# Reading a Minibinder Interface, One Mutation at a Time

The target is a cupin type-2 domain-containing protein from Propionibacterium, and the binder is an 80-residue minibinder.

Target sequence: MEPTSSHESLVISGLAAKLPTVKDSTLSRLVVENPTARVVVFSFDQGQELTDHAEPTPEIWTVLDGQVSFTVDGRRTELVAGDVVYLAPGARRTVVATTSARVQHVVLPG

Starting binder, the first template: QSAAARVLFSGRVGGIPALVERIGDTLRFEFILRAKDGLPVTFIFREPLPPDYEPTAEEVERLRRKYRERSEEVLAEIDQ

Computed backbone of the complex, before any changes:
């Protein structure tokens, strides 16, 4: 993906139709990448997980569809569409799709 | 950080970046394809293995071609 200017607006529409659920897989699309933000949207089949680690930058995760189990610093929460997670710098996380799910991930480099 | 990953394949096949890793008792296959809308699509597939089983290079290649083909099928759906 080509980096975009942080001073130019960008509209991405119709993305849900282009993030199908695929058996035993995780799909992702990098939709924004510039010095101020990175936005990735995931489509998980049930049971898929992301291997996570602590990041030095804050992150925002938003559940768009389905259900995920989100563990932050050892505390597990089941999340559904519309739910949001803010991860402070250094927070440990685990994400597991408990149904097929779509999730937005935003990194704010600071 | 995931469990220790061991790279079994990394390269381009037909111009498509491909990565195969062993993580614990799972093979992870990753492909990055270009959709018509210009936004890349990363496909990740996981294949479970019996505990401590070491697949042959031929098995890994067969699975890589299988999942590459699956990725192309899904990409065609995305591009409709």
């Amino acid at each position: 993906m080509e980096p975009t200017s942080s001073h130019e607006s960008l509209v991405i529409s119709g993305l849900a139709a282009k993030l199908p659920t695929v058996k035993d897989s995780t799909l992702s699309r990098l939709v924004v990448e510039n010095p101020t933000a990175r936005v990735v949207v995931f489509s998980f089949d049930q049971g898929q997980e992301l291997t996570d680690h602590a990041e030095p930058t804050p992150e925002i995760w938003t559940v768009l569809d389905g259900q995920v189990s989100f563990t932050v610093d050892g505390r597990r929460t089941e999340l559904v569409a519309g739910d949001v997670v803010y991860l402070a710098p250094g927070a440990r996380r685990t994400v597991v799709a408990t149904t097929s799910a779509r999730v937005q991930h935003v990194v704010l480099p600071g | 950080q995931s469990a220790a990953a061991r790279v079994l394949f990394s390269g381009r096949v037909g111009g498509i970046p491909a990565l195969v890793e062993r993580i614990g008792d799972t093979l992870r296959f990753e492909f990055i394809l270009r959709a018509k809308d210009g936004l890349p699509v990363t496909f990740i597939f996981r294949e479970p293995l019996p505990p401590d089983y070491e697949p042959t290079a031929e098995e890994v290649e067969r699975l890589r071609r299988k999942y590459r083909e699956r990725s192309e099928e899904v990409l065609a759906e995305i591009d409709q």

Every structure and outcome below is a structural model's prediction; these effects are likely, but none has been tested in the laboratory.

## V41T

Binder residue V41 lies on strand 4, packing on the target's L27 and R29. The candidate replaces it with threonine, which is similar in size but carries a hydroxyl. With V41T, is predicted binding to the target tightened or loosened?

Result: Tightened, by the look of the model. T41 keeps both packing contacts and adds a hydrogen bond to the target's R29. The likely reason is that a polar group suits a spot beside a charged arginine. This candidate becomes the template.

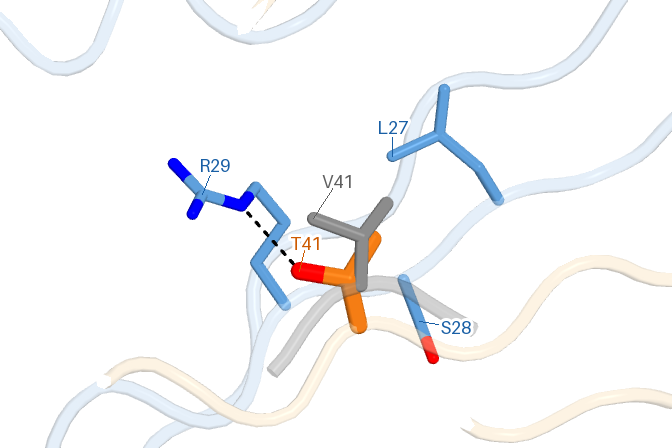
V41T in close-up, with the old side chain in gray, the new one in orange and the target's L27, S28 and R29 in blue. Here and below, any dashes link polar atoms that lie close in one sampled model; only those that persist from model to model count as bonds in the text.

## R46I/I78E

R46, on strand 4, has only slight contact with the target's D24 and Q48. I78, on helix 1, packs on the target's K18 and P20. One mutation removes a charge and the other introduces one. If we swap in the R46I/I78E variant, is the binder expected to hold onto the target any differently?

Result: Yes, it is predicted to lose its hold, by a large margin. The model finds no placement it trusts, so there are no new contacts to read. A charged glutamate may sit poorly where isoleucine packed, but the pair can't be separated. The template stays.

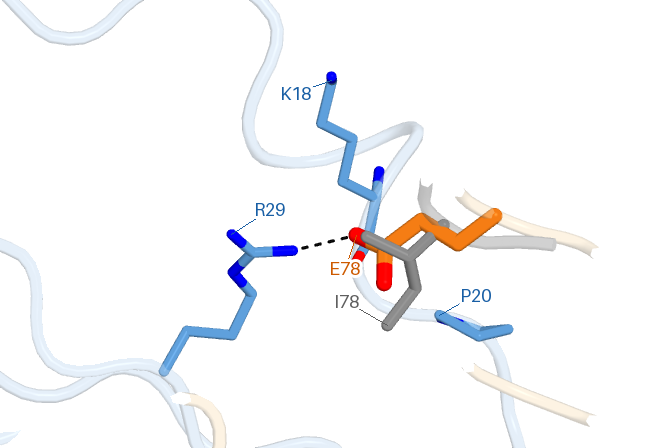
I78E in close-up, with the target's K18, P20 and R29.

## S2P/D37N

S2, in a loop, lightly touches the target's T51 and D52. D37, in another loop, forms a salt bridge with the target's R29. Asparagine is close to aspartate in size but has no charge. What is the expected binding outcome of S2P/D37N relative to the template?

Result: Likely impaired, and badly. P2 packs on the target's D52, but N37 has no steady contact. Binder residue L39 also stops packing on R29, and I44 loses a backbone hydrogen bond to the target's S25. Losing the negative charge opposite R29 is a plausible cause, though S2P may contribute. The template is kept.

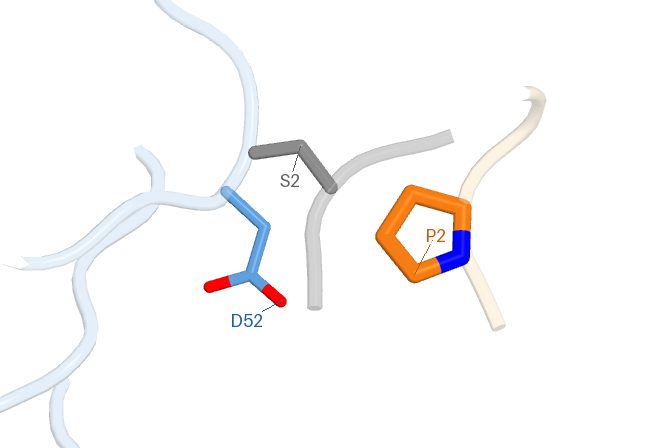
S2P in close-up, with the old binder laid onto the new pose and the target's D52 shown.

## T41I/I44T

T41 packs on the target's L27 and R29 and hydrogen-bonds to R29. I44, on the same strand, makes backbone hydrogen bonds to the target's S25 and T26. The candidate puts a greasy side chain at 41 and a more polar one at 44. Does T41I/I44T weaken the predicted interaction between the binder and the target?

Result: Yes, the model expects it to weaken, though not drastically. I41 still packs on L27 and R29 but can't make the side-chain hydrogen bond. T44 keeps only the backbone pairing with T26, and binder residue F45 no longer packs on the target's V22. The missing hydroxyl at 41 may matter, but the two mutations are not isolated. The template is unchanged.

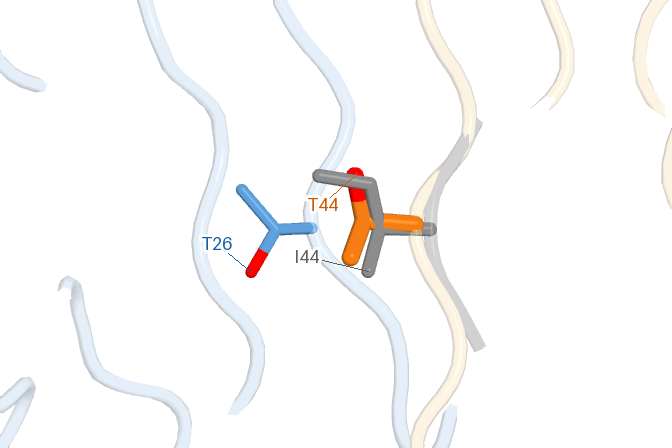
I44T in close-up, with the target's T26.

## E30R/R46P

E30, on strand 3, has no steady contact with the target. R46 again offers only a light touch on the target's D24 and Q48. With E30R/R46P, is predicted binding tightened or loosened?

Result: Tightened, by the look of the model. P46 packs on Q48, while R30 still makes no steady contact. Binder residues I78 and Q80 gain backbone hydrogen bonds to the target's K18, and I44 loses its own to S25. Proline's compact, nonpolar side chain may suit position 46, but E30R could share the credit. The candidate becomes the template.

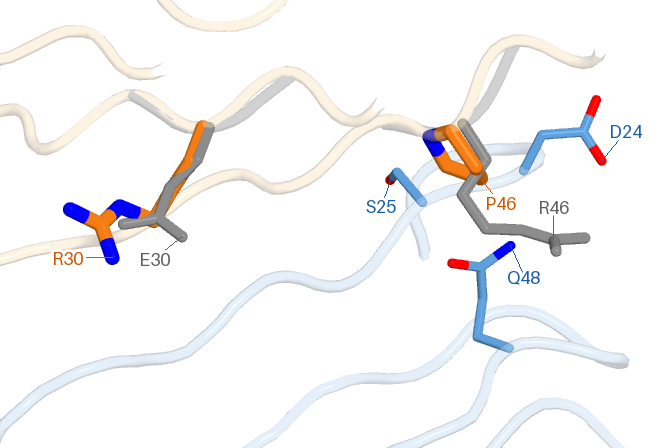
R46P and E30R in close-up, with the target's D24, S25 and Q48.

## D37S/I44V

D37 holds its salt bridge with the target's R29, and I44 pairs through its backbone with the target's T26. Serine is small and uncharged; valine is slightly smaller than isoleucine. If we swap in the D37S/I44V variant, does the model expect the binder to hold on any differently?

Result: Yes, it is predicted to lose much of its hold. S37 only grazes R29, while V44 keeps the pairing with T26. L39 gains packing on the target's V31, but Q80 loses its backbone hydrogen bond to K18. The lost charge pair is the clearest change, although I44V can't be ruled out. The template remains.

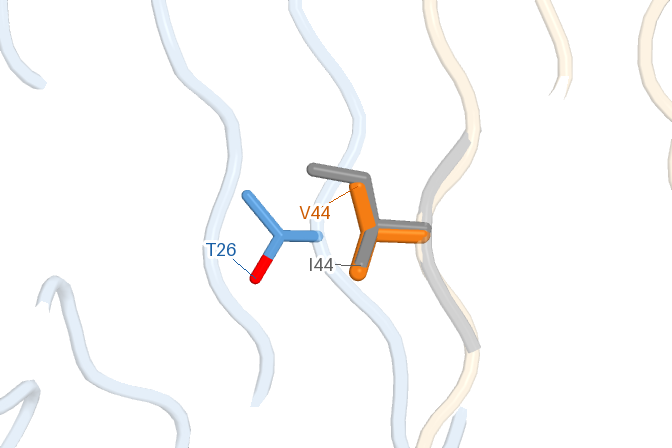
I44V in close-up, with the target's T26.

## F45V/I78H

F45 packs on the target's S25. I78 packs on the target's K18 and P20, and its backbone hydrogen-bonds to K18. The mutations trim an aromatic ring at 45 and bring a more polar ring to 78. What binding outcome is expected of F45V/I78H relative to the template?

Result: Likely far weaker. V45 has only slight contact with D24 and S25, and H78 keeps P20 but loses both contacts with K18. Some neighboring strand residues gain packing, yet this doesn't compensate in the prediction. Lost nonpolar bulk at 45 and added polarity at 78 are both possible reasons. The template stands.

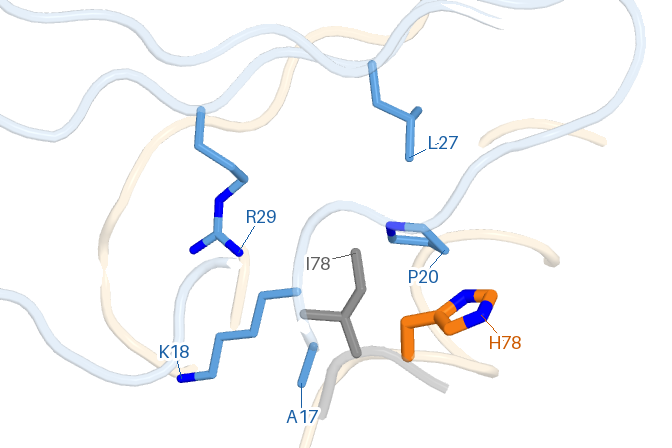
I78H in close-up, with the target's A17, K18, P20, L27 and R29.

## I78L

This candidate tests position 78 alone. Leucine has the same number of carbons as isoleucine, branched differently, and the old residue's contacts are again K18 and P20. Does I78L weaken the predicted interaction with the target?

Result: Yes, it is expected to weaken it. L78 keeps every listed contact of I78, and the only recorded loss is T41's packing on the target's R29. The contacts hardly explain the drop; the different side-chain shape may fit less well. The template is retained.

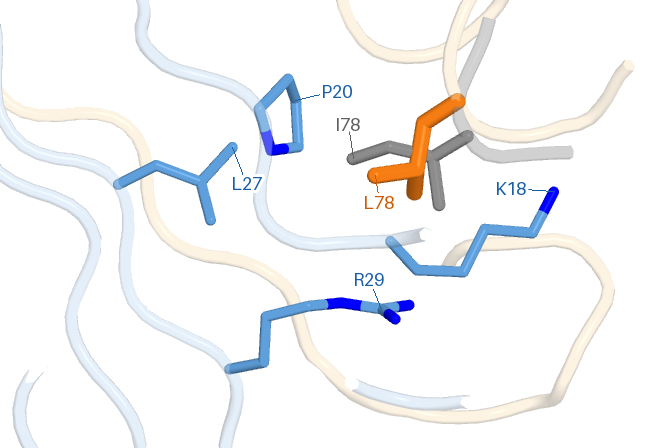
I78L in close-up, with the target's K18, P20, L27 and R29.

## A35D/F43Q

A35, on strand 3, lightly touches the target's R29. F43, on strand 4, packs on the target's L27. One mutation adds a negative charge near basic residues; the other exchanges an aromatic ring for a polar amide. With A35D/F43Q, is predicted binding tightened or loosened?

Result: Loosened, by the look of the model, and greatly. D35 does form salt bridges with K18 and R29, but D37 shifts its own from R29 to K18. Q43 leaves L27 and instead packs on V22 and S25, with a hydrogen bond to S25. A polar side chain is probably a poor substitute beside a leucine, though A35D changes the site too. The template stays put.

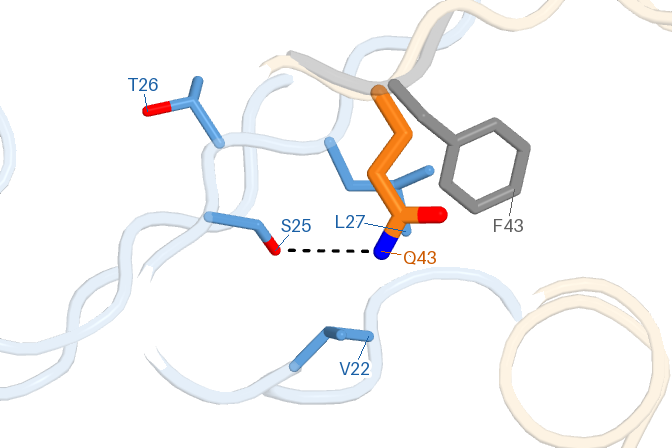
F43Q in close-up, with the target's V22, S25, T26 and L27.

## S2A/P40I

S2 lightly touches the target's D52. P40, on strand 4, packs on the target's M1 and L30 and pairs with L30 through its backbone. If we swap in the S2A/P40I variant, is the binder predicted to hold on any differently?

Result: Not really; the model rates it about the same. I40 keeps the packing and backbone pairing with L30 but gives up M1, which binder residue R34 now covers. A2 still makes only light contact. One nonpolar side chain replacing another may explain the tolerance at 40. With no gain, the template is kept.

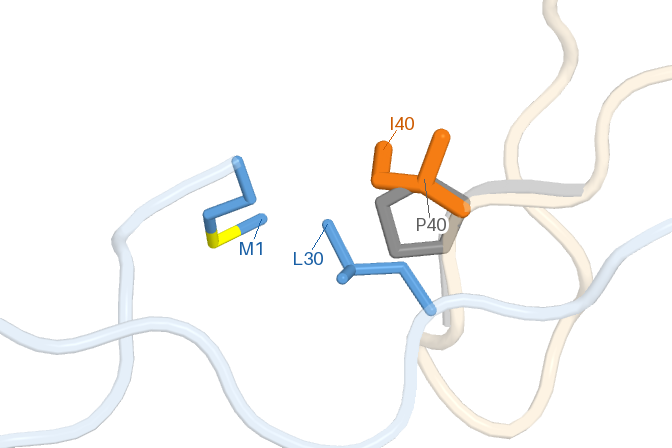
P40I in close-up, with the target's M1 and L30.

## V13S/P17S

V13, on strand 1, and P17, on strand 2, have no steady contact with the target. Both become small, polar serines. What is the expected binding outcome of V13S/P17S relative to the template?

Result: Likely improved. Neither serine touches the target, but L39 gains packing on the target's V31 and I44 regains a backbone hydrogen bond to S25. Any benefit must be indirect, and the contacts don't show how it arises. The candidate becomes the template.

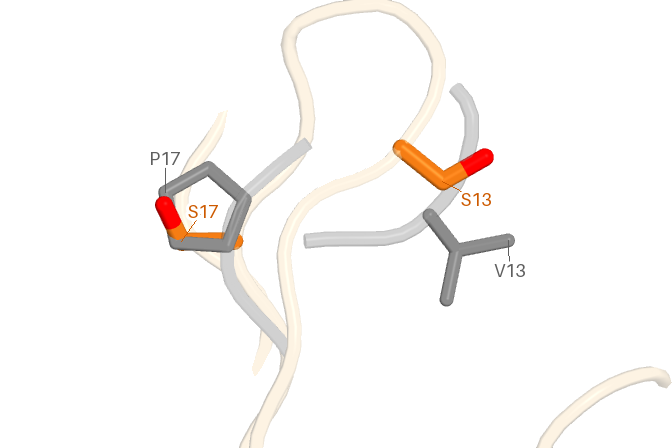
V13S and P17S in close-up, with no target residue close enough to be drawn.

## T41Y/T42L

T41 packs on the target's L27 and R29 and hydrogen-bonds to R29. Its neighbor T42 pairs with the target's S28 through its backbone. Both mutations add bulk. Does T41Y/T42L weaken the predicted interaction?

Result: Yes, the model expects a severe weakening. Y41 keeps the old contacts and adds a hydrogen bond to the backbone of K18, while L42 keeps its pairing. However, L39 loses packing on the target's I12 and V31, and I44 loses its hydrogen bond to S25. The added bulk may disturb these neighbors. The template is unchanged.

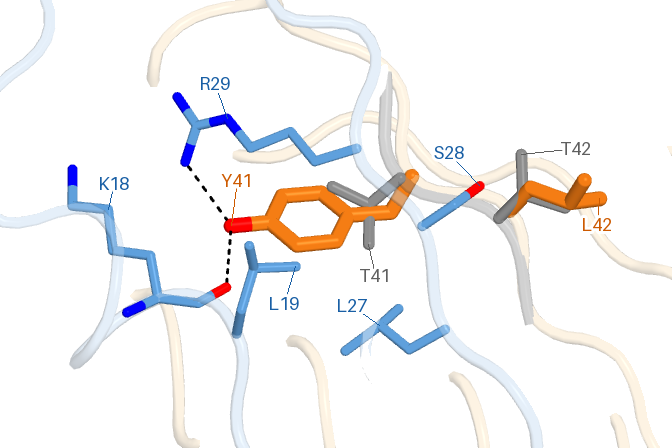
T41Y and T42L in close-up, with the target's K18, L19, L27, S28 and R29.

## T41V/P46R

This candidate returns two positions to their starting residues. T41 has its packing and hydrogen bond at the target's R29; P46 packs on the target's Q48. With T41V/P46R, is predicted binding tightened or loosened?

Result: Loosened, by the look of the model, and by a wide margin. V41 packs only on R29, without the hydrogen bond. R46 hydrogen-bonds to Q48 and to the backbone of E49, yet the binder loses backbone hydrogen bonds to L30 and S25. Losing the hydroxyl at 41 fits the decline, but the pair shares the blame. The template remains.

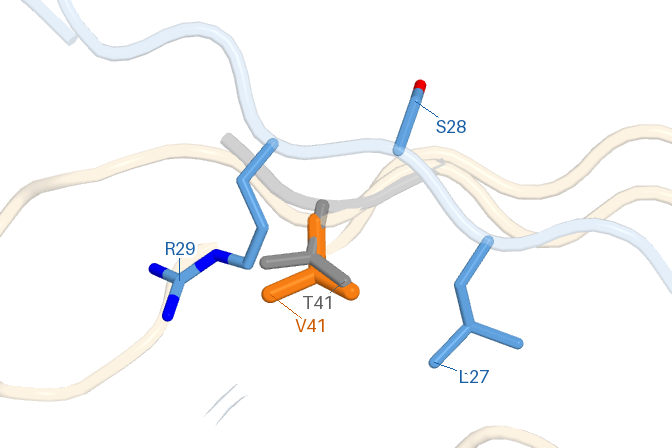
T41V in close-up, with the target's L27, S28 and R29.

## D37Y/R70M

D37 forms its salt bridge with the target's R29, and R70, on helix 1, lightly touches the target's V22. If we swap in the D37Y/R70M variant, is the binder expected to hold on any differently?

Result: Yes, it is predicted to lose its hold badly. Neither new residue makes steady contact. Binder residue D79 forms a replacement salt bridge with R29, but L39 loses packing on I12 and R29. Tyrosine can't supply aspartate's negative charge, a likely factor, with R70M's share unknown. The template is kept.

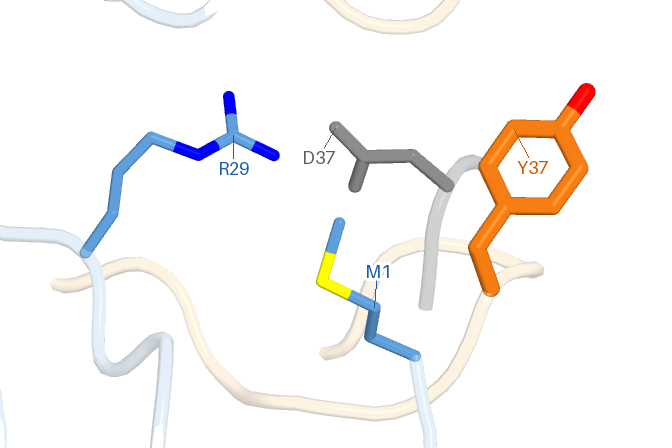
D37Y in close-up, with the target's M1 and R29.

## I78W

Position 78 is again tested alone, now with a large aromatic side chain. I78 packs on the target's K18 and P20 and has a backbone hydrogen bond to K18. What binding outcome is expected of I78W relative to the template?

Result: Likely impaired, and heavily. W78 packs on K18, L19, P20 and R29, and its side chain hydrogen-bonds to the backbone of K18. Yet L39 loses I12 and I44 loses its hydrogen bond to S25. Tryptophan is probably too large here, gaining contacts of its own at its neighbors' expense. The template stays.

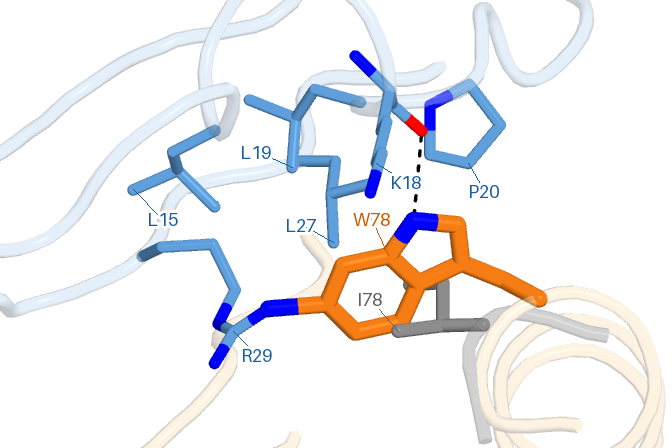
I78W in close-up, with the target's L15, K18, L19, P20, L27 and R29.

## P46Y/R70H

P46 packs on the target's Q48, and R70 has slight contact with the target's V22. Does P46Y/R70H weaken the predicted interaction?

Result: Yes, it is expected to weaken it. Y46 only skims Q48 and E49, and H70 touches V22 as lightly as before. Losing proline's packing may contribute, but R70H is not isolated. The template is not replaced.

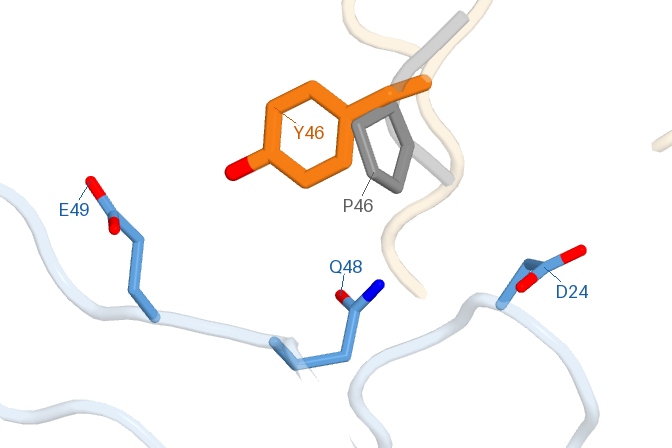
P46Y in close-up, with the target's D24, Q48 and E49.

## The final design

The V13S/P17S candidate is the overall best, carrying V41T, E30R and R46P as well. It is predicted to bind far better than the starting design.

Final binder: QSAAARVLFSGRSGGISALVERIGDTLRFRFILRAKDGLPTTFIFPEPLPPDYEPTAEEVERLRRKYRERSEEVLAEIDQ

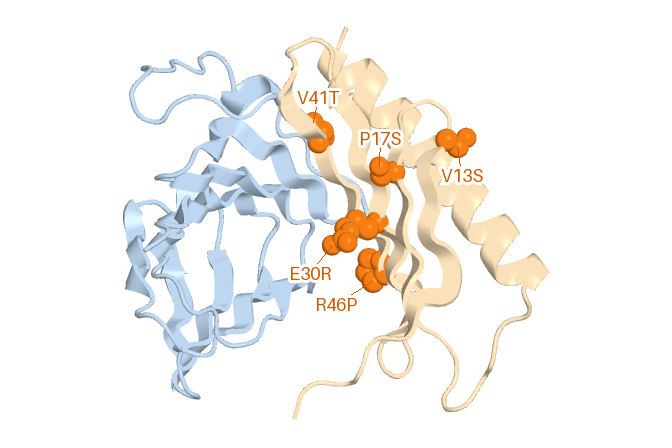
The whole final complex, with the target in pale blue, the binder in pale orange and the side chains that differ from the start as orange spheres.

## What this target wants from a binder

The predictions favor a strand 4 that pairs with the target's S25 to L30 stretch, backed by helix 1 against V22, K18 and P20. Position 41 wants a small side chain with a hydroxyl: threonine beats valine on its own, and isoleucine, tyrosine and valine all appear in weaker pairs. Position 78 wants isoleucine. Leucine and tryptophan each lose ground alone, and glutamate and histidine fare badly in pairs.

Position 37 appears to need aspartate's negative charge facing R29, since asparagine, serine and tyrosine all accompany large losses, though never alone. Aromatic residues at 43 and 45 and proline at 46 look favorable on similar, paired evidence. Position 40 seems to accept either proline or isoleucine.

The model advises against judging a mutation by its own new contacts: D35, Y41 and W78 all gain some in candidates that rank far worse. It also favors looking beyond the interface, as V13S/P17S shows, even when the reason stays unclear.